# Reading an antibody interface on a charged multivesicular body protein

The target is a charged multivesicular body protein from the Pentapetalae, a large group of flowering plants.

Target sequence: MNLFNKKPDPKEALRDSKRGMQNATRGLEKEIGALQQEEKKLVAEIKRTAKTGNEAATKILARQLIRLRQQIANLQGSRAQMRHAQSSVAVGLKGANKAMETMNKWRLKSK

Starting antibody Fv, heavy chain (H:) and light chain (L:), each numbered sequentially from its own first residue: VH: QVQLQQPGAELVKPGASVKLSCKASGYEFLIYDMHWVKQRPGRGLEWIGRILPFKDKTKYNEKFKSKATLTVDKPSSTAYMQLSSLTSEDSAVYYCAREGYSSPYSFAYWGQGTTLTVSS VL: QAVVTQESALTTSPGETVTLTCRSSTGAVGGFISPNWVQEKPDHLFTGLIGGFNNRVPGVPARFSGSLIGDKAALTITGAQTEDEAIYFCALSTRDYSVFGGGTKLTVL

Computed backbone of the complex, before any changes:
């Protein structure tokens, strides 16, 4: 085996993929939190604007709030998909270990 | 339908300033970020900054913060970018681009670009 | 700031599936990364394709999809067509900045 021919360990490749997905999930969580803070600020601004009687400005801000909530929902969906992929990797590792345990039991019994 | 109209070309002299326009139509101008993007041949795309018209809230690429100033005229639904102290390095195509409905900070709709030539 | 890296060129054929990738110098396309895919056709015709992770801009054909593959963002064209010959830019965004990749020239022969 030469220094330029590196074969990835299947378990190491899965652990690297899991770590990458965890980092991406933390990034999404940060953005979701930031948008939720913007949502709180926008709700407060809508209340202040509504008290002034400015109906046109209030309607514009309400449309922005609807859009912001959709943005948050989309990112929450992406986070759920990433968490599901992380769970699927863990199930794959457990399934491979169970298959090996099952084959070992069958081999021992076939004596 | 979303449209972003930009003049096709601008010719200016070094040292001058220019104010590039982007007239928006077909959507609620005040509540979508408008981006500005620079393109030079072989140099790809460079993000200059964005503005949210409702609050005149801006974010700039640090590289451009002393070069570009983003403003809007709310009654005409027009975004502007002023470029100051022009040099040949500023010769490029400049685009405005609006973010998408549900995708923050995205580049969903683009103007056709203004070709800025800085020449004596 | 991150450096965003894309393949410089790819070649495919009509009907084939092709995947373009986009990665960040700061590691995984993690953190607050909102991958955006943009198409440039001749004479500076720019069109947004995908916003966020897989939100197609209205009017964009369903053959375009976005995803995450490991630590990269990916744009997949399922059943490429000759009109898909273009340059494709990835942009990675946070609240504070956006950075474009160098673009991938897709040739459809």
């Amino acid at each position: 085996m030469n220094l330029f021919n590196k074969k990835p360990d299947p378990k190491e490749a899965l652990r690297d993929s899991k770590r990458g997905m965890q980092n991406a999930t933390r990034g999404l969580e940060k953005e979701i939190g930031a948008l939720q803070q913007e949502e709180k600020k926008l709700v407060a601004e809508i209340k202040r604007t509504a008290k002034t009687g400015n109906e046109a400005a209030t309607k514009i801000l309400a449309r922005q709030l609807i859009r912001l909530r959709q943005q948050i929902a989309n990112l929450q969906g992406s986070r759920a998909q990433m968490r599901h992929a992380q769970s699927s990797v863990a199930v794959g590792l457990k399934g491979a270990n169970k298959a090996m345990e099952t084959m070992n039991k069958w081999r021992l019994k076939s004596k | 339908q979303v449209q972003l109209q930009q003049p096709g070309a601008e010719l200016v002299k070094p040292g001058a300033s220019v104010k590039l326009s982007c007239k928006a139509s077909g959507y609620e101008f005040l509540i979508y970020d408008m981006h500005w993007v620079k393109q030079r041949p072989g140099r790809g795309l460079e993000w200059i900054g964005r503005i949210l018209p409702f609050k005149d809230k801006t974010k700039y690429n640090e590289k451009f913060k002393s070069k570009a100033t983003l403003t809007v005229d709310k009654p005409s639904s027009t975004a502007y970018m002023q470029l100051s102290s022009l040099t040949s390095e500023d010769s490029a195509v400049y685009y405005c681009a609006r973010e998408g409905y549900s995708s923050p900070y995205s580049f969903a709709y683009w103007g056709q670009g203004t070709t800025l030539t800085v020449s004596s | 700031q991150a450096v965003v890296t894309q393949e410089s060129a790819l070649t495919t054929s009509p009907g084939e599936t092709v995947t373009l990738t986009c990665r960040s110098s700061t590691g995984a396309v993690g953190g607050f990364i909102s991958p955006n895919w943009v198409q440039e056709k001749p004479d500076h015709l720019f069109t947004g394709l995908i916003g966020g992770f897989n939100n197609r801009v209205p009017g964009v054909p369903a053959r375009f999809s976005g995803s995450l593959i490991g630590d990269k963002a990916a744009l997949t064209i399922t059943g490429a067509q000759t009109e898909d010959e273009a340059i494709y830019f990835c942009a990675l965004s946070t609240r504070d900045y956006s950075v474009f990749g160098g673009g991938t020239k897709l040739t459809v022969l």

The structures below were modelled and every effect on binding was computed from them, so none of these outcomes is an experimental result.

## CDR-H3 and CDR-H1 around target R67

Step 1 paired the substitution H:Y101D, in CDR-H3, with L:G30N, in CDR-L1. Together they left predicted affinity for the target about as it was, so the starting design stayed on as the parent, the design each new step is built from and compared with. In the parent, the backbone of H:Y101 hydrogen-bonded to target R67 and Q71, while its ring packed against R67. H:D101 kept only the backbone bond to R67. On the light chain, L:G30 had grazed target A24, and L:N30 made no lasting contact. The binder also resettled slightly: H:E28 now packed on R63, H:I31 on R67 (giving up Q64) and H:F54 on I60. Those small gains may have offset the lost ring contact.

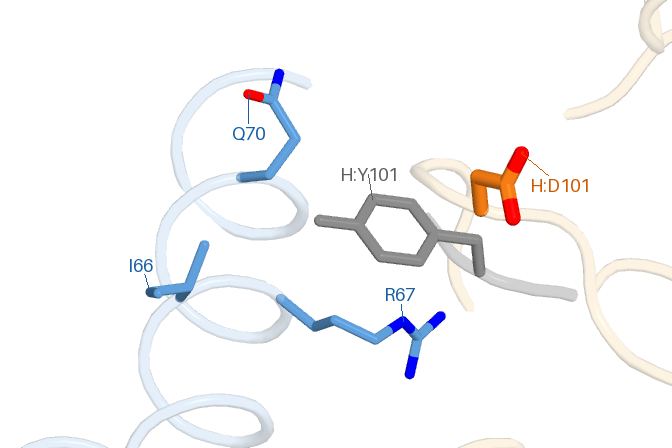
Close-up of H:Y101D with target residues I66, R67 and Q70, showing the old side chain in gray, the new one in orange and the target in blue. Each close-up shows one of several predicted models, with close polar atoms joined by dashes; the text counts only contacts that most of the models share.

Step 2 changed two neighbors in CDR-H1, H:I31L and H:Y32R. The pair was flagged down, with predicted affinity below the parent's, and it was not carried forward. H:I31 had packed on target R63 and Q64 and used its backbone to hydrogen-bond R67; H:Y32 had laid its ring against R67. The model could not place the variant with confidence, so its new contacts can't be read. A likely reason for the drop is that H:Y32R brought a positive charge to a spot already lined by the target's own arginines, whereas H:I31L was a mild swap of one greasy side chain for another.

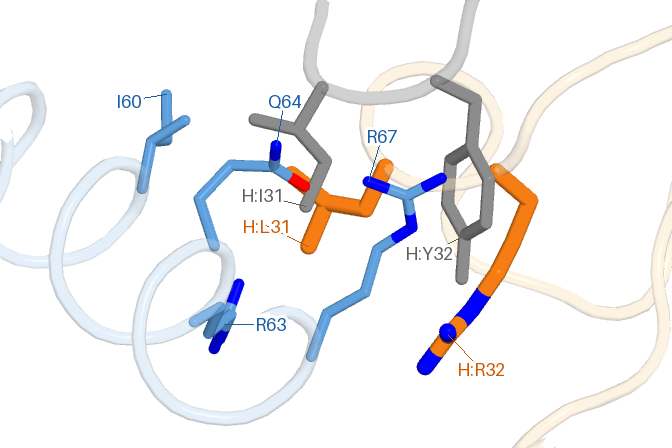
Close-up of H:I31L and H:Y32R with target residues I60, R63, Q64 and R67.

Step 3 combined H:L30T, in CDR-H1, with L:F32Q, in CDR-L1. The model estimated that this pair diminished binding, and the parent was kept. H:L30 had only brushed target I60, and L:F32 had no steady target contact at all. Both substitutions exchanged a hydrophobic side chain for a polar one, which may have cost some burial, but contacts this light do not really account for the result, and the variant's own pose was too uncertain to help.

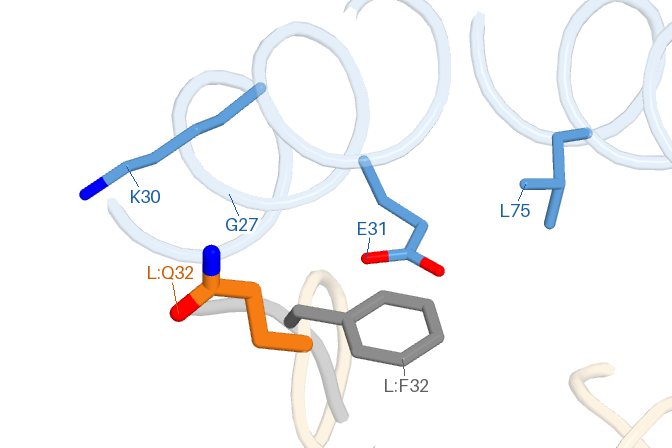
Close-up of L:F32Q with target residues G27, K30, E31 and L75.

## The charged contacts of the heavy chain

Step 4 introduced H:F54E in CDR-H2, H:E99W and H:Y101D in CDR-H3, and L:F32D in CDR-L1. This set sharply weakened predicted affinity for the target, so the parent stood. H:F54 had packed on target E45 and L61, and H:E99 had formed a salt bridge with R67. Charge offers a plausible reason: H:F54E set an acid beside the acidic E45, while H:E99W removed the acid that paired with R67. H:Y101D had been tolerated in step 1, though in different company. With four changes and no trustworthy pose for the variant, the blame can't be divided.

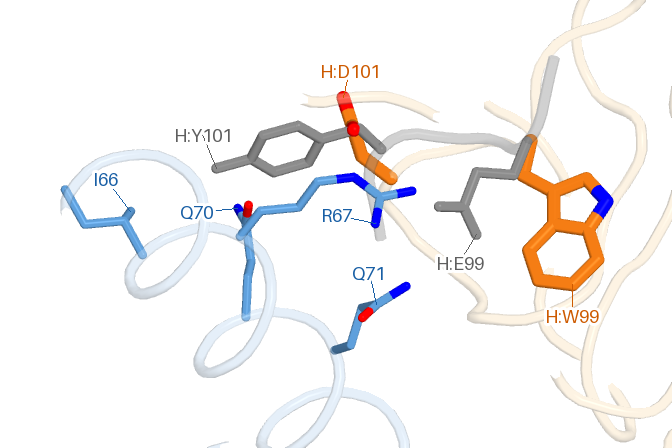
Close-up of H:Y101D and H:E99W with target residues I66, R67, Q70 and Q71.

Step 5 joined H:I31R in CDR-H1, H:K55Y in CDR-H2, H:E99W in CDR-H3 and L:N55S in CDR-L2. It was flagged strongly down for predicted affinity and went no further. In the parent, H:K55 made a salt bridge with target E45, and L:N55 lightly touched N74. H:I31 and H:E99 held the contacts already described around R63, Q64 and R67. Here the probable trouble was again charge near the target's arginines, since H:I31R added a positive group and H:E99W took away a negative one. No single substitution was isolated, and the new arrangement could not be modelled reliably.

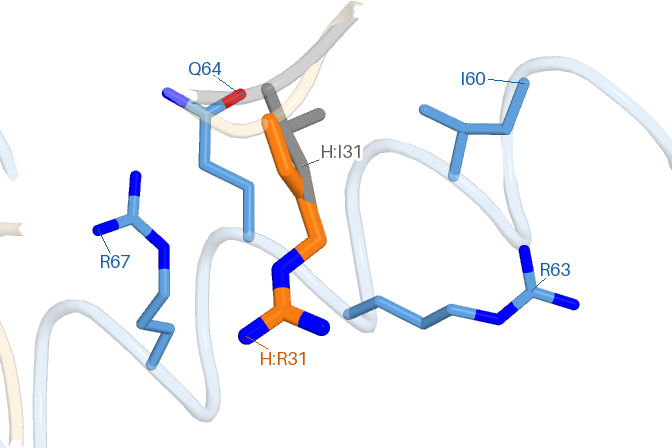
Close-up of H:I31R, laid onto the earlier design's pose, with target residues I60, R63, Q64 and R67.

Step 6 tried H:Y32F in CDR-H1, H:Y101W and H:P104R in CDR-H3, and L:F32Y in CDR-L1. By the model's estimate, the set greatly diminished binding, and the parent remained in place. Three of the four exchanged one aromatic ring for another. The exception was H:P104R, which replaced a compact, uncharged residue packed on target Q71 with a long, positively charged one. That makes it the most conspicuous suspect, but only a suspect, because it was never tested alone and the variant's contacts were not resolved.

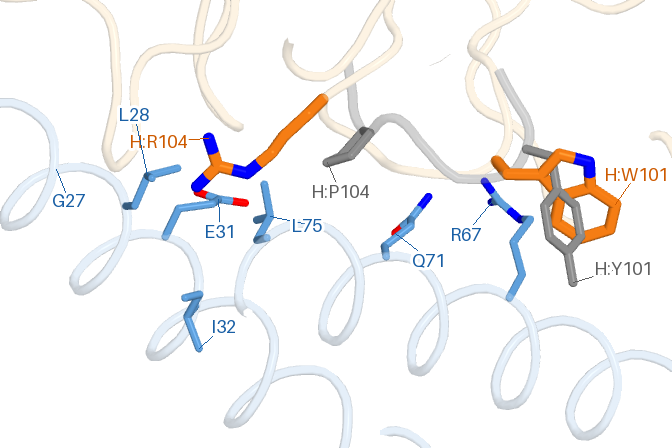
Close-up of H:Y101W and H:P104R, laid onto the earlier design's pose, with target residues G27, L28, E31, I32, R67, Q71 and L75.

Step 7 brought together H:E28Y in CDR-H1, H:E99Q and H:Y105K in CDR-H3, and L:R95A in CDR-L3. It sharply weakened predicted affinity for the target, and the parent was retained. H:E28 had formed a salt bridge with target R63, and H:E99 had done the same with R67. Both replacements were uncharged, so losing two opposite-charge pairings at once probably mattered. The other two changes were smaller in contact terms: H:Y105 had just reached L35, and L:R95 had packed on A34. Their share can't be separated out.

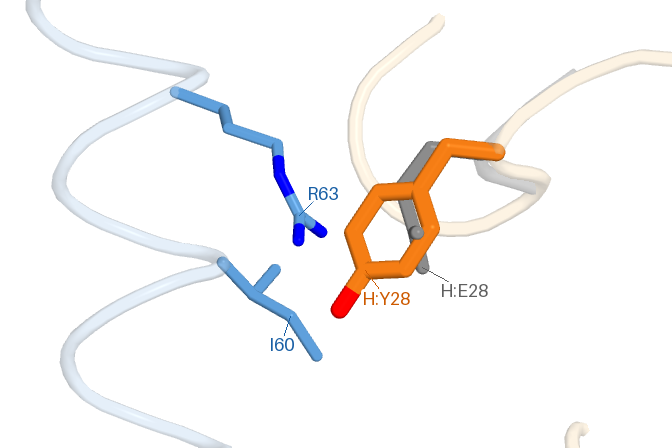
Close-up of H:E28Y, laid onto the earlier design's pose, with target residues I60 and R63.

## The light-chain loops

Step 8 combined H:D56G in CDR-H2 and H:Y101D in CDR-H3 with L:G31Y in CDR-L1 and L:N55I in CDR-L2. The set was flagged strongly down for predicted affinity, leaving the parent unchanged. H:D56 had no steady target contact. L:G31 had skimmed target A24, G27 and L28, and L:N55 had skimmed N74. Only H:Y101 was a substantial contact, and its change to aspartate had been neutral in step 1. The contacts therefore do not explain so large a drop, and the variant could not be posed well enough to add a clue.

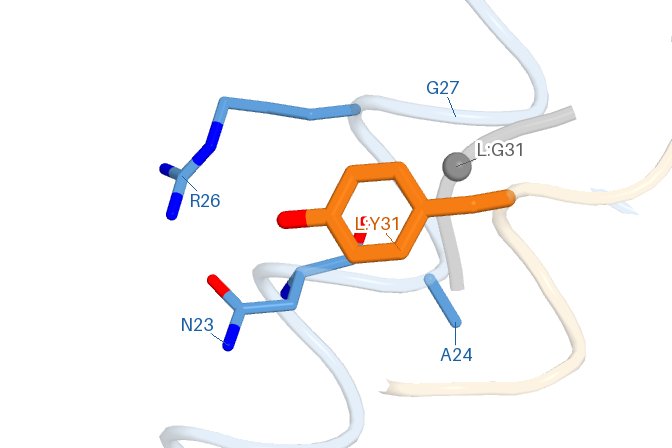
Close-up of L:G31Y, laid onto the earlier design's pose, with target residues N23, A24, R26 and G27.

Step 9 stayed within the light chain, with L:G30P and L:F32Y in CDR-L1 and L:R95L in CDR-L3. The model estimated that these three strongly diminished binding, and they were dropped. Of the three original residues, only L:R95 had a firm contact, packing on target A34. L:G30 had barely reached A24, and L:F32 had no lasting contact. So much loss from so few visible contacts is left unexplained, although it suggests that these loops mattered more than their contacts implied.

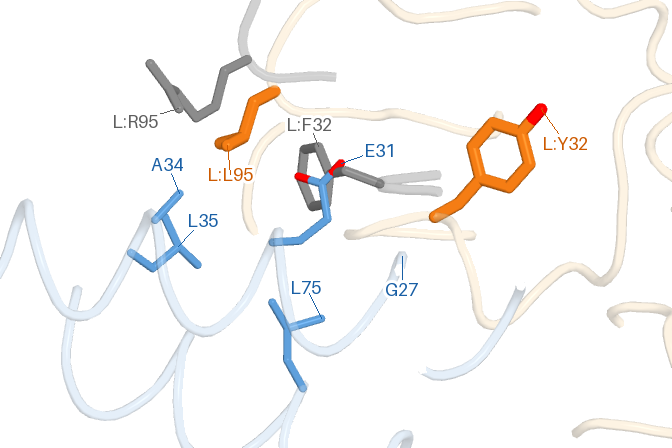
Close-up of L:R95L and L:F32Y with target residues G27, E31, A34, L35 and L75.

## CDR-H2 and the tip of CDR-H3

Step 10 tested H:F54T in CDR-H2 with H:Y101K and H:P104I in CDR-H3. The trio weakened predicted affinity for the target, and the parent was kept. H:F54T gave up an aromatic ring that had packed on target E45 and L61. H:Y101K placed a positive charge where a ring had rested on R67, and like charges there are a reasonable explanation for at least part of the loss. H:P104, which had packed on Q71, changed at the same time, and no reliable pose showed what replaced any of these contacts.

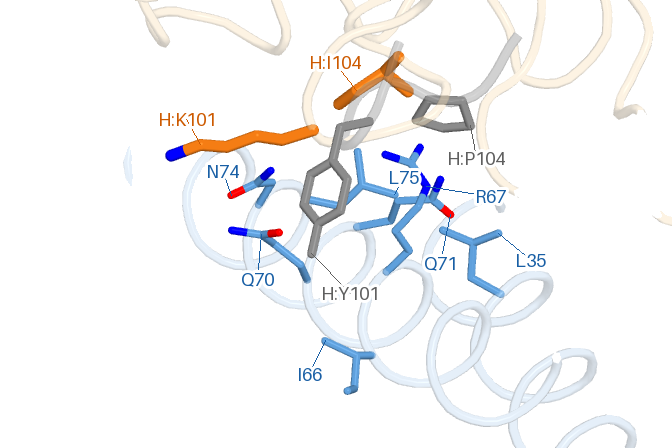
Close-up of H:Y101K and H:P104I with target residues L35, I66, R67, Q70, Q71, N74 and L75.

Step 11 changed H:F54Y in CDR-H2, H:P104G and H:Y105V in CDR-H3, and L:V29Y in CDR-L1. Predicted affinity was flagged down, so none of the four was adopted. H:F54Y preserved the ring and added a hydroxyl. H:P104G, by contrast, stripped away the side chain that had packed on target Q71, which may have contributed to the loss. H:Y105 had only a faint contact with L35, and L:V29 had none that lasted. The variant's contacts were again too uncertain to interpret.

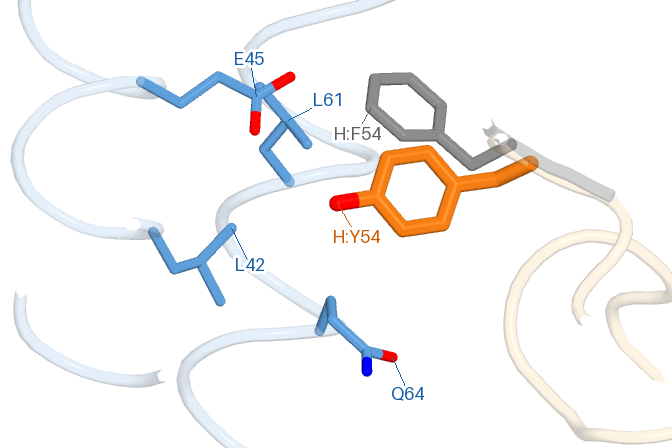
Close-up of H:F54Y with target residues L42, E45, L61 and Q64.

Step 12 coupled H:F54Y, in CDR-H2, with H:S102L, in CDR-H3. The model estimated that the pair boosted binding, and this design became the new parent. H:Y54 kept the packing on target E45 and L61 that phenylalanine had provided, and it gained a hydrogen bond to E45. H:S102 had only grazed Q70, Q71 and N74, whereas H:L102 packed firmly on Q70 and Q71. The binder also shifted, and H:Y101 picked up a hydrogen bond to Q70. A plausible reading is that a polar group met the acid while a larger hydrophobic side chain covered more surface, but the two effects were not separated.

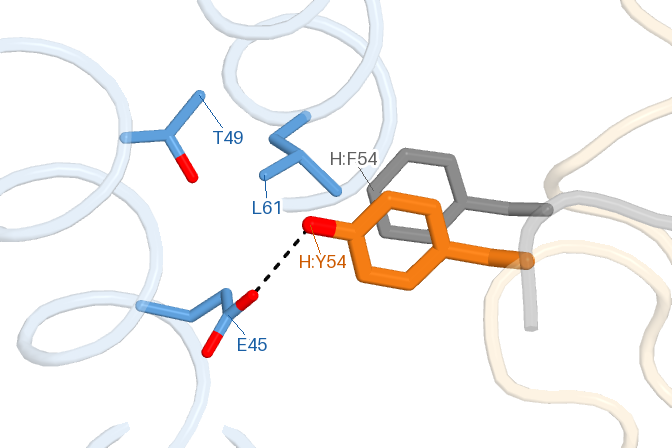
Close-up of H:F54Y with target residues E45, T49 and L61.

Step 13 added H:M34I in CDR-H1, H:K55Y in CDR-H2 and H:S103V in CDR-H3. Together they improved predicted affinity for the target, and the result was carried forward as the parent. H:K55 had formed a salt bridge with target E45 but also sat near the like-charged R48. H:Y55 traded that for a hydrogen bond to E45 and packing on it, perhaps a better balance because a neutral ring is not repelled by R48. H:M34 had no steady target contact before or after, and H:S103 and its valine replacement both only skimmed Q71. Elsewhere, H:I31 gained packing on R63 and H:Y105 a hydrogen bond to E31, while H:Y54 stopped packing on E45.

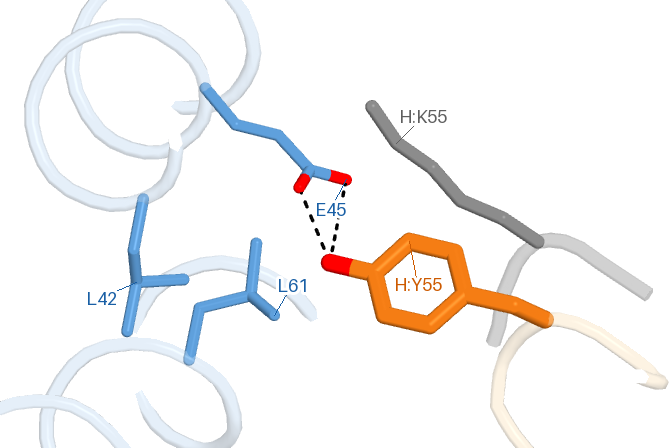
Close-up of H:K55Y with target residues L42, E45 and L61.

Step 14 put H:E28D in CDR-H1, H:Y54L in CDR-H2, and H:Y101D and H:L102V in CDR-H3. Predicted affinity was flagged down, and the parent was left as it was. H:D28 kept the salt bridge with target R63 but lost packing on I60. H:L54 packed on I60 and Q64 instead of I60 and L61, and H:V102 moved from Q70 to N74. The greatest loss of contact was at H:Y101, which had bonded to R67 and Q71 through its backbone, hydrogen-bonded to Q70, and packed on R67 and Q70. H:D101 retained only the backbone bond to R67. Losing the ring was probably part of the cost, which new packing by H:I31 on R67 and H:P104 on L75 did not make good.

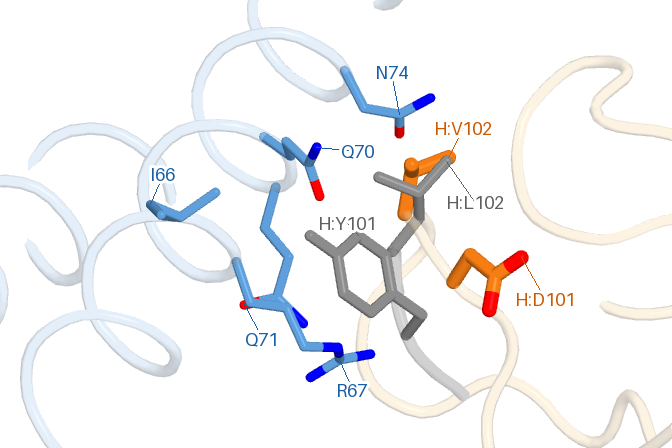
Close-up of H:Y101D and H:L102V with target residues I66, R67, Q70, Q71 and N74.

## CDR-H1 and the light chain together

Step 15 combined H:D33Y in CDR-H1 with L:G31W in CDR-L1, L:N55I in CDR-L2 and L:D96S in CDR-L3. The model estimated that the set boosted binding, and it replaced the parent. Only one of the four sites had a firm target contact: L:N55 had hydrogen-bonded to N74, and L:I55 packed on it instead. H:Y33, L:W31 and L:S96 made no steady contact. The binder shifted, bringing L:F32 onto L28 and L:R95 onto A34, though also close to the like-charged K30. It lost the H:Y105 hydrogen bond to E31 and the packing of L:L68 on M82. The new light-chain packing may have helped, but the direct contacts do not show which substitution was responsible.

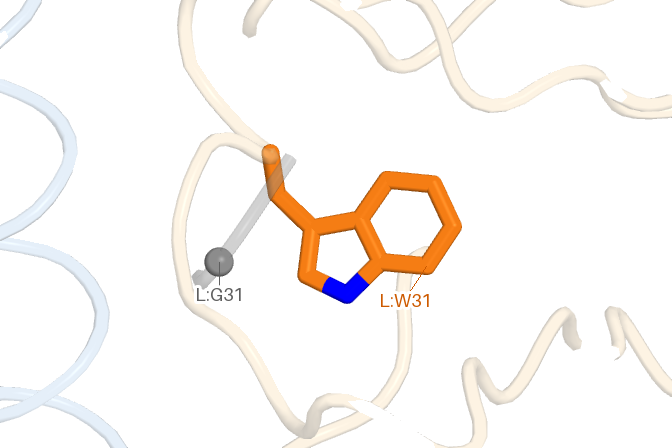
Close-up of L:G31W, with the old binder laid onto the new pose and no target residue near enough to be drawn.

The step 15 design was the overall best, with predicted affinity far better than that of the starting design. Its modelled interface carries moderate confidence.

Final antibody Fv, heavy chain and light chain: VH: QVQLQQPGAELVKPGASVKLSCKASGYEFLIYYIHWVKQRPGRGLEWIGRILPYYDKTKYNEKFKSKATLTVDKPSSTAYMQLSSLTSEDSAVYYCAREGYLVPYSFAYWGQGTTLTVSS VL: QAVVTQESALTTSPGETVTLTCRSSTGAVGWFISPNWVQEKPDHLFTGLIGGFNIRVPGVPARFSGSLIGDKAALTITGAQTEDEAIYFCALSTRSYSVFGGGTKLTVL

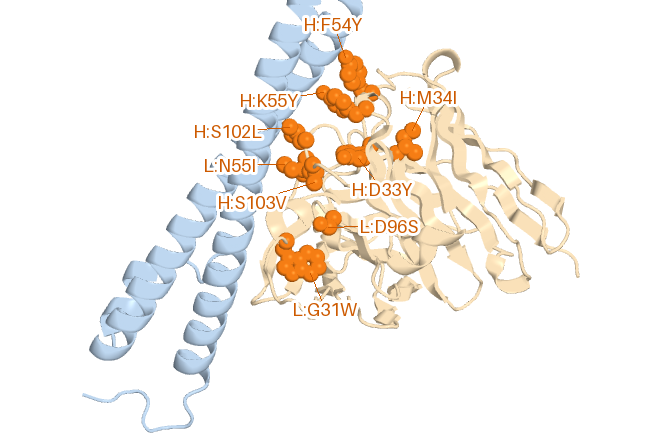
The whole final complex, with the target in pale blue, the binder in pale orange and the side chains that differ from the start as orange spheres.

## What this target wants from a binder

The predictions favor a heavy chain that meets the target's arginines with acids and flat rings. H:E99 opposite R67 and H:E28 opposite R63 are best left as glutamate: each set that replaced H:E99 fell far, and both sets that changed H:E28 also lost ground, even when aspartate kept the salt bridge. Neither position was tested alone. Tyrosine looks safest at H:101, since aspartate was neutral once but otherwise appeared only in losing sets, as did lysine and tryptophan. H:I31, H:Y32 and H:P104 also merit keeping, because every set that altered them did worse.

Around E45, the predictions favor tyrosine at H:54 and H:55, where a ring can pack and a hydroxyl can hydrogen-bond. Both substitutions also appeared in losing sets, so they help only in suitable company. Leucine at H:102 suits the Q70 and Q71 surface, within the one pairing that introduced it.

On the light chain, L:F32 and L:R95 are worth preserving, as no set that changed either improved. Isoleucine at L:55 can pack on N74, but its record was mixed, and so was that of a large aromatic at L:31.

The clearest things to avoid are added positive charge near R63 and R67 and added negative charge near E45. Both warnings rest on combined substitutions, so single changes at these positions would be the most informative next test.